Biochemist: The target is thiamine phosphate synthase from Aquirufa: MRKEMLGGIYLILDITMDKVELLNKLNEIIQEEIAAVQIWDNFQLDDTKLELIQEIIQMCHQNGIPVLINNQWELLGLTQLDGVHWDKIPADIQKIQQACSQDILWGITSNNDLSVVQEAKKNGFDYISFCSMFPSSTANSCDLVRFDVVQAASEMTSIPIYLAGGIKPENLDLLNELPYTGIALVSGIMSSDQPREAIKKYQLNIKK

The starting nanobody, numbered sequentially along its chain, is: EVQLVESGGGLVQAGGSLRLSCVASGIILSLYPIAWYRQPPGNERDWVATIFRKSIAYADSVKGRFTVSRDNAKNTLYLQMNSLEPEDTATYYCWDRDNNIWGQGTLVTVSS

Predicted starting complex, target first:
């Protein structure tokens, strides 16, 4: 049986951050209920990064939290990663899926093009993440996602929907009018000197 | 076709109040996220507030002073601005976020 992604907060990690700071903050955060952790594809792989990834996985797994890699699916063979989050579905996705355990979680970034939702459905993806709901410096290559597109997607499929990009406690109430399973966050939590308090602000405002 | 028309701008002294209106045609305002933005002279547009269905979000700089409301029967969005300061001087726009339609704007000038 593959791991399930529970709703709520989906945390995206920048592992180019100082290792001691990252691991200390992550240790505080994983004591809260979070849906998953994603390792962002902004690093160069070396032995130090691979060791860090394995430590992140160990910490998260001790708390029942799945860990996904952004794009770099080959790391599944070197680690105990639970899934891959694709920025774009590769043309050979079915061959990749055949080479992997059936327990692997597959996620995809979506936008205003609903054909991405159809591709996710066709290829048995486990969730769809819309990026960006609000302006964000960490997602500055993403166009703003229309709220009516999120609504339309929820009517096309039962695949869980995550919302991402520029989400802050003060704007989260607007998203609660939309059907979603969880929200994905990067800097709003990991940039805080008090990450547990930061995550609780989001948790208080998430639609149940 | 979707149109948004702002009105109610003018000159007001610091500490005063003003109410802006945004009248929509071609859409039902309550079904879409509609925002107020403002553009200070010589500057970029800044987000002020957004209303979507029952939920409203405000920028920190206006929270507690500005209030958004909507009259569904008139298909009109309002921005009540209280305790105005000279830095609130700007052209105010309403924006239909999903259809990417802007109004023409209404000028608010707050004198010191």
């Amino acid at each position: 049986m593959r791991k399930e992604m529970l709703g709520g907060i989906y945390l995206i990690l920048d592992i180019t951050m100082d290792k001691v700071e990252l691991l200390n903050k992550l240790n505080e955060i994983i004591q809260e209920e979070i849906a998953a952790v994603q390792i962002w594809d902004n690093f160069q792989l070396d032995d130090t990064k691979l060791e860090l990834i394995q430590e992140i996985i160990q910490m998260c797994h001790q708390n029942g939290i799945p860990v996904l890699i952004n794009n770099q699916w080959e790391l599944l063979g070197l680690t105990q990663l639970d899934g891959v989050h694709w920025d774009k579905i590769p043309a050979d996705i079915q061959k990749i899926q055949q080479a992997c355990s059936q327990d692997i979680l597959w996620g995809i970034t979506s936008n205003n093009d609903l054909s991405v939702v159809q591709e996710a459905k066709k290829n048995g993806f486990d969730y769809i993440s819309f990026c960006s709901m609000f302006p964000s410096s960490t997602a500055n290559s993403c166009d703003l996602v229309r709220f009516d597109v999120v609504q339309a997607a929820s009517e096309m499929t039962s695949i869980p929907i995550y919302l991402a990009g520029g989400i802050k406690p003060e704007n989260l109430d607007l998203l609660n009018e939309l059907p979603y399973t969880g929200i994905a966050l990067v800097s709003g939590i990991m940039s805080s000197d008090q990450p547990r308090e930061a995550i609780k602000k989001y948790q208080l405002n998430i639609k149940k | 076709e979707v149109q948004l028309v702002e009105s109610g701008g003018g000159l007001v002294q610091a500490g005063g109040s003003l109410r802006l209106s945004c009248v929509a045609s071609g859409i039902i305002l309550s079904l879409y996220p509609i925002a107020w933005y403002r553009q200070p002279p010589g500057n970029e547009r800044d987000w002020v507030a957004t209303i979507f269905r029952k939920s409203i979000a405000y920028a920190d700089s206006v929270k507690g002073r500005f209030t958004v409301s909507r009259d569904n029967a008139k298909n009109t969005l309002y921005l009540q601005m209280n305790s105005l300061e000279p830095e609130d001087t700007a052209t105010y726009y309403c924006w239909d976020r999903d259809n990417n339609i802007w109004g023409q704007g209404t000028l608010v000038t707050v004198s010191s």

Structural biologist: All structures and outcomes here are computed predictions, untested by experiment.

Biochemist: Is binding worse or better with the binder substitutions Phe52Arg, Ser55Tyr and Trp95Tyr?

Structural biologist: Predicted binding is far worse. Originally, Phe52 in CDR2 rests against target Phe147, Glu177 and Leu178, Ser55 hydrogen-bonds to target Asp173 and Glu177, and Trp95 in CDR3 meets target Leu144. The mutant cannot be placed reliably, and no single substitution can be blamed.

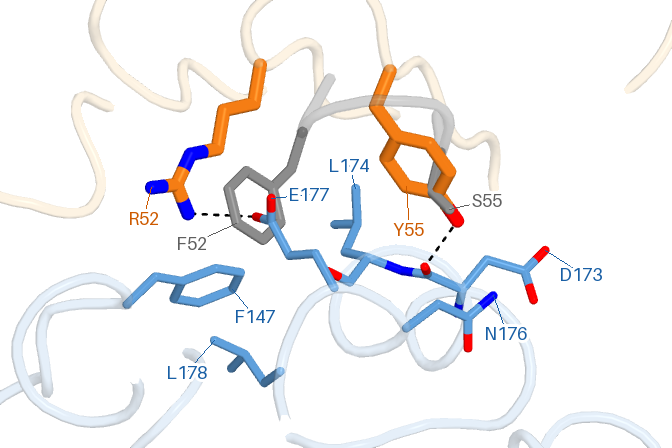
Phe52Arg and Ser55Tyr near target Phe147, Asp173 and Glu177, with old side chains gray, new ones orange and target residues blue. Here and below, any dashes link polar atoms that lie close in one sampled model; only those that persist from model to model count as bonds in the text.

Biochemist: In the model, do Tyr32Val, Ile51Phe and Ser55Asp tighten or loosen the complex?

Structural biologist: They loosen the modelled complex greatly, leaving no dependable pose. Binder Tyr32 and Ile51 only graze the target. Aspartate at 55 might be repelled by target Asp173 and Glu177, though its effect is not isolated.

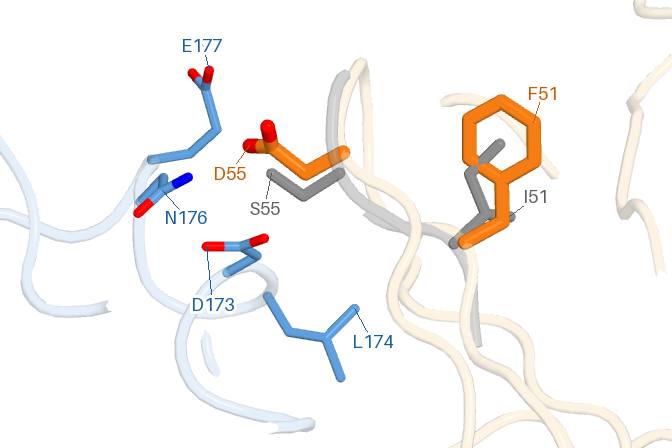
Ser55Asp and Ile51Phe near target Asp173, Leu174 and Glu177.

Biochemist: What does Pro33Ala do to binding strength?

Structural biologist: Predicted strength decreases. Either residue at this CDR1 position touches target Phe147, so the contacts alone don't explain it. Proline's ring may fit better or steady the loop.

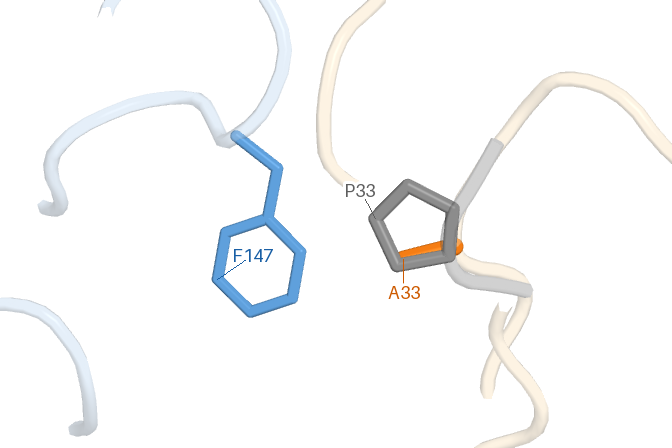
Pro33Ala beside target Phe147.

Biochemist: Does the nanobody bind better with Thr50Pro and Arg53Ser?

Structural biologist: No, it is predicted to bind far worse, with its position uncertain. Binder Thr50 normally leans on target Leu174, and Arg53 hydrogen-bonds to the backbone of target Glu177. Proline could distort the strand, and serine may be too short to reach.

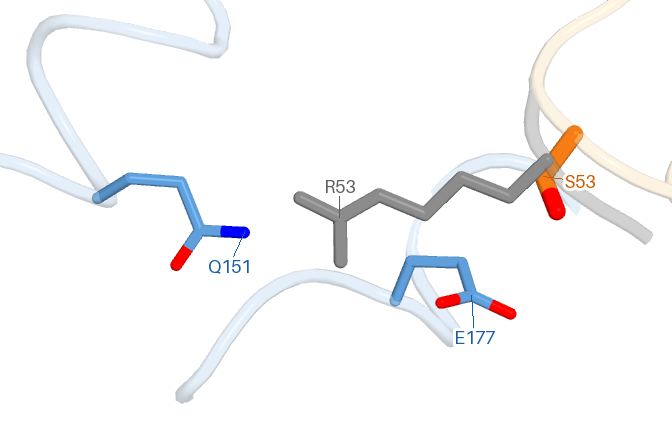
Arg53Ser near target Gln151 and Glu177.

Biochemist: True or false: Thr50Ser, Phe52Val and Asp98Asn together strengthen binding.

Structural biologist: False; computed binding is much weaker, and no clear pose emerges. The smaller residues at 50 and 52 probably cover less of target Leu174 and Phe147. Binder Asp98, in CDR3, hydrogen-bonds to the target backbone at Phe147 and Asp148, which asparagine may do less well.

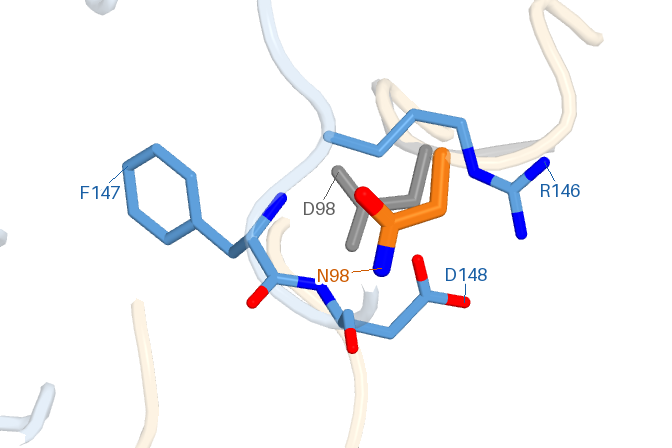
Asp98Asn laid onto the earlier design's pose, beside target Arg146, Phe147 and Asp148.

Biochemist: Is binding worse or better with Lys54Thr?

Structural biologist: Neither; the prediction is about the same. Threonine keeps this position's backbone hydrogen bond to target Glu177 and adds another bond to it, without evident benefit. The starting sequence remains the working design.

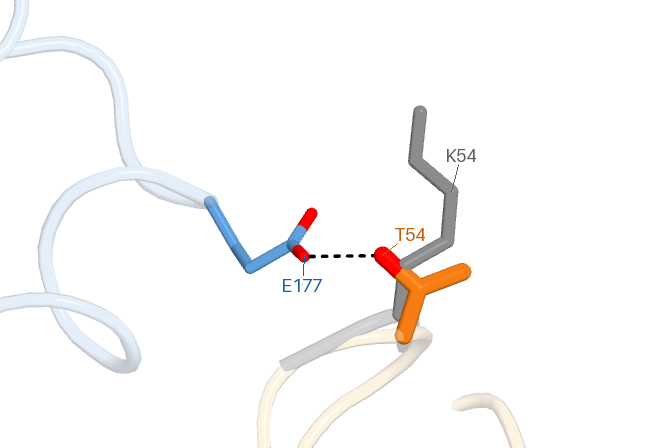
Lys54Thr beside target Glu177.

Biochemist: Do Phe52Leu and Ser55Val tighten or loosen the modelled complex?

Structural biologist: They loosen it severely, and the model finds no convincing arrangement. The binder loses both the aromatic ring against target Phe147 and the hydroxyl beside target Asp173 and Glu177; either loss could matter.

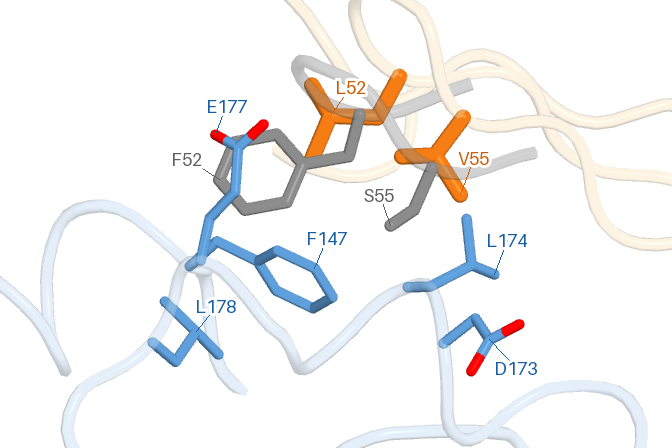
Phe52Leu and Ser55Val near target Phe147, Asp173, Glu177 and Leu178.

Biochemist: How does Ser55His affect binding strength?

Structural biologist: Predicted strength falls. Histidine keeps hydrogen bonds to target Asp173 and Glu177 and adds one to Asp173's side chain, but its own backbone no longer bonds to Glu177. Binder Arg53 also trades its bond to Glu177's backbone for a salt bridge. The larger residue may shift the loop.

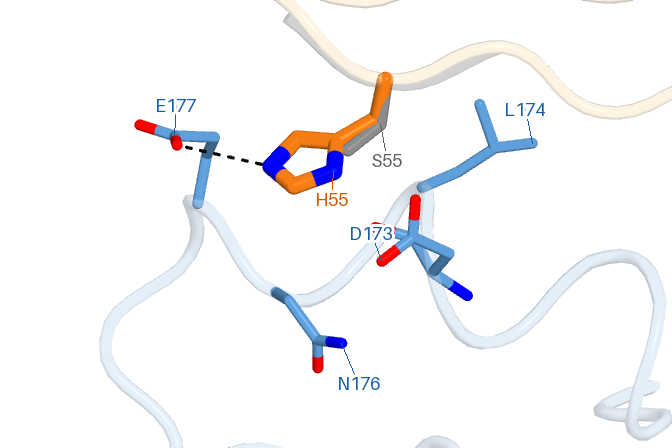
Ser55His among target Asp173, Leu174, Asn176 and Glu177.

Biochemist: Does the nanobody bind better with Lys54Glu and Ser55Thr?

Structural biologist: Yes, predicted binding improves, and this mutant becomes the working design. Binder Thr55 nestles against target Asp173, Leu174 and Glu177, keeping a hydrogen bond to Glu177 but losing the one to Asp173. Binder Glu54 merely brushes Glu177. Threonine's methyl may improve the fit, but the two substitutions cannot be separated.

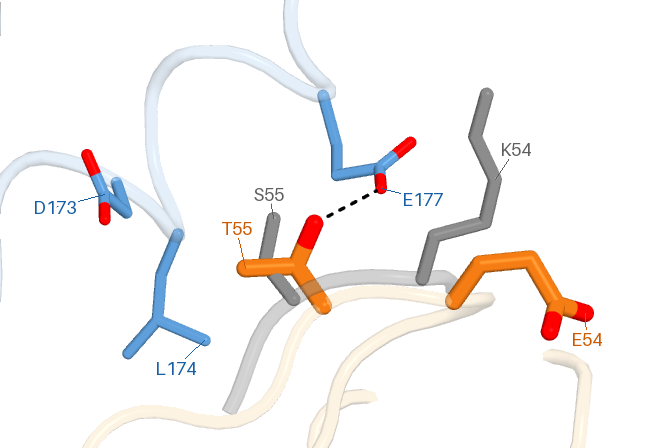
Ser55Thr and Lys54Glu near target Asp173, Leu174 and Glu177.

Biochemist: True or false: adding Arg97Gln strengthens binding.

Structural biologist: True, modelled binding improves, and the substitution is kept. In CDR3, arginine hydrogen-bonds to the target backbone at Met133 and Val145 and touches Phe147; glutamine retains only the Met133 bond. However, binder Trp95 now reaches target Pro135, and binder Asn99 hydrogen-bonds to target Arg146. Perhaps the shorter, neutral residue lets the loop settle better.

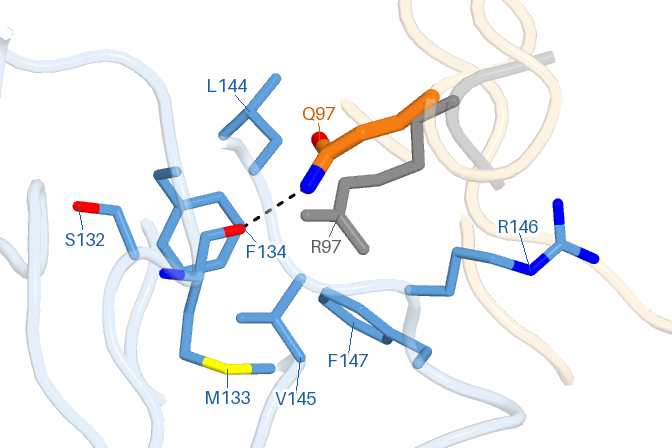
Arg97Gln near target Met133, Val145, Arg146 and Phe147.

Biochemist: Is binding worse or better with Asp98Trp?

Structural biologist: Far worse in the prediction, with no trustworthy pose. Binder Asp98 sits against target Arg146 and Phe147 and bonds to the backbone of Phe147 and Asp148. Tryptophan lacks the carboxylate and is probably too bulky there.

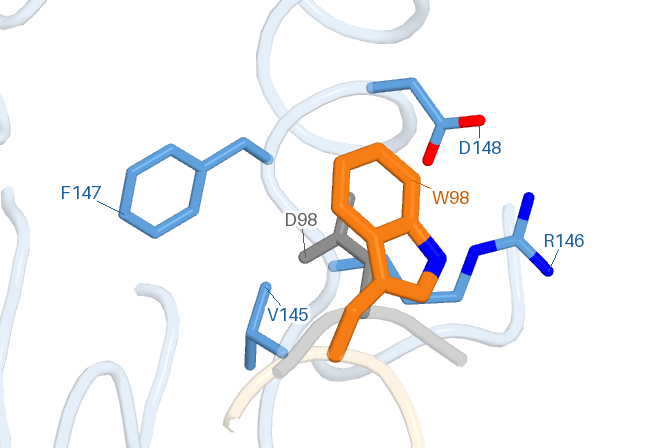
Asp98Trp near target Val145, Arg146, Phe147 and Asp148.

Biochemist: In the model, do Pro33Ala, Ile34Met and Arg53Gln tighten or loosen the complex?

Structural biologist: The computed complex is much looser and its geometry uncertain. Pro33Ala is already unfavorable alone in the starting design, and glutamine may disturb binder Arg53's bond to the target backbone. Binder Ile34 has no consistent target contact to lose.

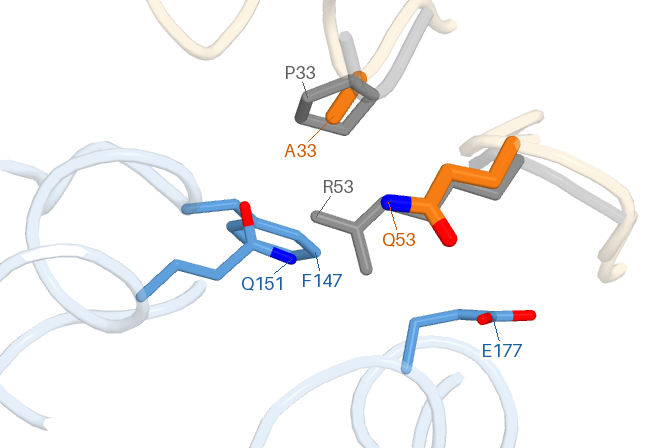
Arg53Gln and Pro33Ala near target Phe147, Gln151 and Glu177.

Biochemist: What is the impact of Leu29Ile, Ile56Thr and Tyr58Lys?

Structural biologist: Predicted binding strength increases, and all three join the working design. The contacts offer little explanation: binder position 29 still makes no lasting contact, Thr56 newly grazes target Leu174, and position 58 skims target Glu170 as before. Lysine might be attracted to that glutamate, but that is conjecture.

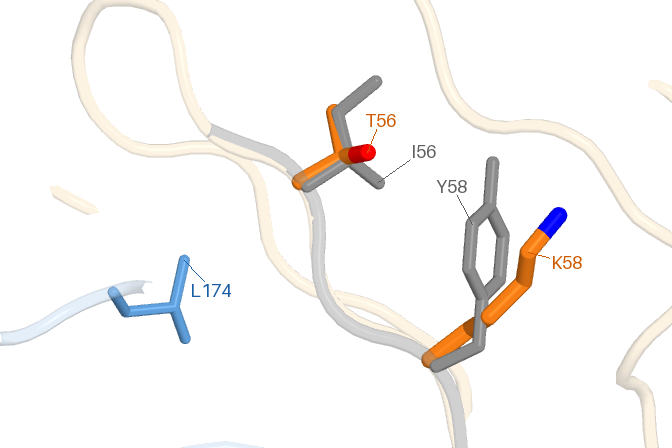
Tyr58Lys and Ile56Thr with target Leu174.

Biochemist: Does the nanobody bind better with Pro33Arg?

Structural biologist: No, it is expected to bind far worse. Arginine still touches target Phe147 and gains hydrogen bonds to the target backbone at Met133 and Val145. But binder Phe52 leaves target Leu178, and binder Arg53 exchanges its bonds to target Gln151 and Glu177's backbone for a salt bridge with Glu177. As with alanine, proline's shape or rigidity may be missed.

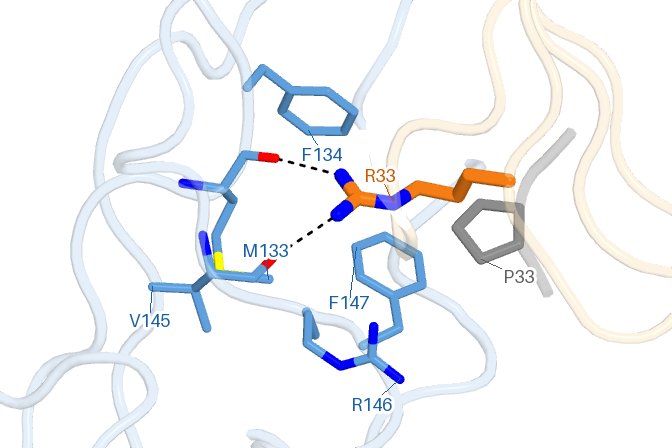
Pro33Arg near target Met133, Val145 and Phe147.

Biochemist: True or false: Tyr32Lys with Thr55Leu strengthens binding.

Structural biologist: False; predicted binding weakens sharply. Binder Lys32, replacing a marginal contact, forms a salt bridge with target Asp148 but approaches the positive target Arg146. Leucine loses threonine's hydrogen bonds to target Glu177, and binder Arg53 and Glu54 lose their hydrogen bonds too, though Arg53 gains a salt bridge. Either substitution could contribute.

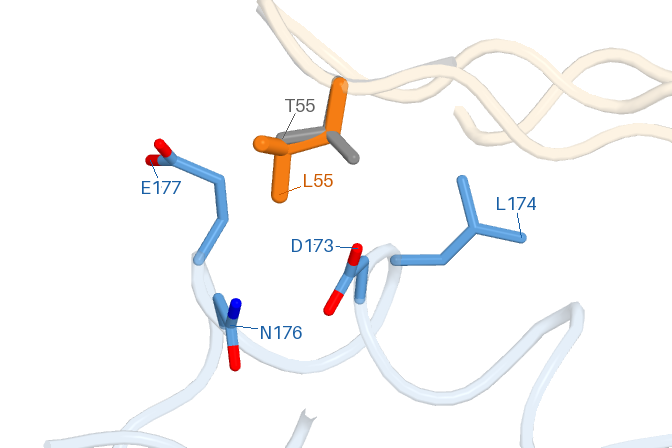
Thr55Leu among target Asp173, Leu174, Asn176 and Glu177.

Biochemist: Does Phe52Trp tighten or loosen the modelled complex?

Structural biologist: It loosens it greatly in the model. Tryptophan meets the same target residues, Phe147, Glu177 and Leu178, but binder Arg53 loses its hydrogen bonds to target Gln151 and Glu177, and binder Glu54 its backbone bond to Glu177. The larger ring probably displaces its neighbors.

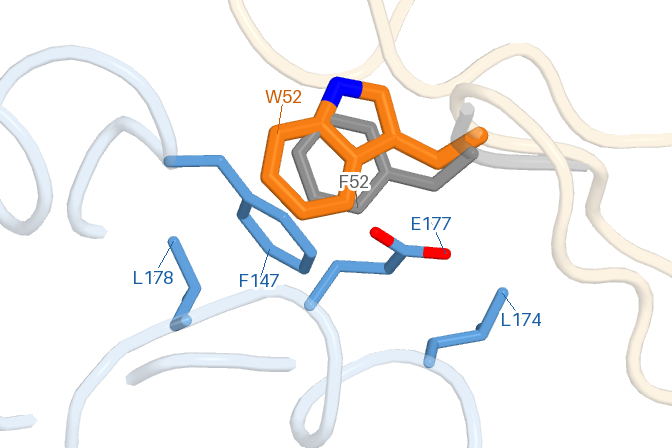
Phe52Trp near target Phe147, Leu174, Glu177 and Leu178.

Biochemist: Which design comes out best overall?

Structural biologist: The one carrying Leu29Ile, Lys54Glu, Ser55Thr, Ile56Thr, Tyr58Lys and Arg97Gln, predicted to bind far better than the start and with a confidently modelled interface: EVQLVESGGGLVQAGGSLRLSCVASGIIISLYPIAWYRQPPGNERDWVATIFRETTAKADSVKGRFTVSRDNAKNTLYLQMNSLEPEDTATYYCWDQDNNIWGQGTLVTVSS

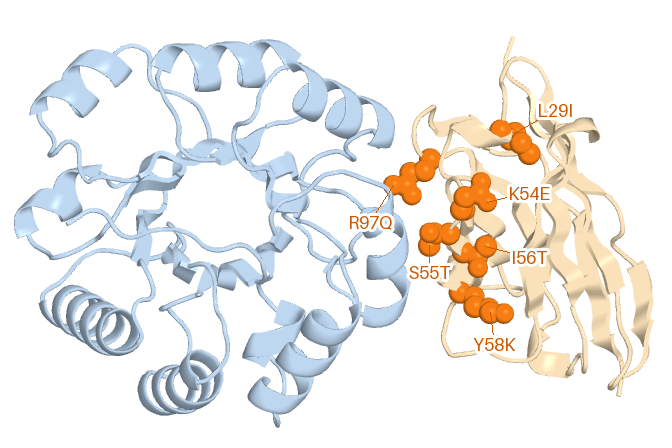
The final complex, with the target pale blue, the binder pale orange and side chains that differ from the start as orange spheres.

Biochemist: What does this target want from a binder?

Structural biologist: The predictions favor closely fitted cover for its hydrophobic residues: binder Pro33 and Phe52 on target Phe147, binder Thr50 and Ala57 on target Leu174, and binder Trp95 on target Pro135 and Leu144. They also favor hydrogen bonds to the target backbone from binder Arg53, Gln97 and Asp98, and a small hydroxyl-bearing residue at 55 beside target Glu177. Binder position 54 is more tolerant.

They disfavor replacing Pro33, resizing Phe52, or adding bulk at 55 or 98. Extra polar contacts are no guarantee: every mutant in which binder Arg53 swaps its bond to the target backbone for a salt bridge is predicted to bind worse.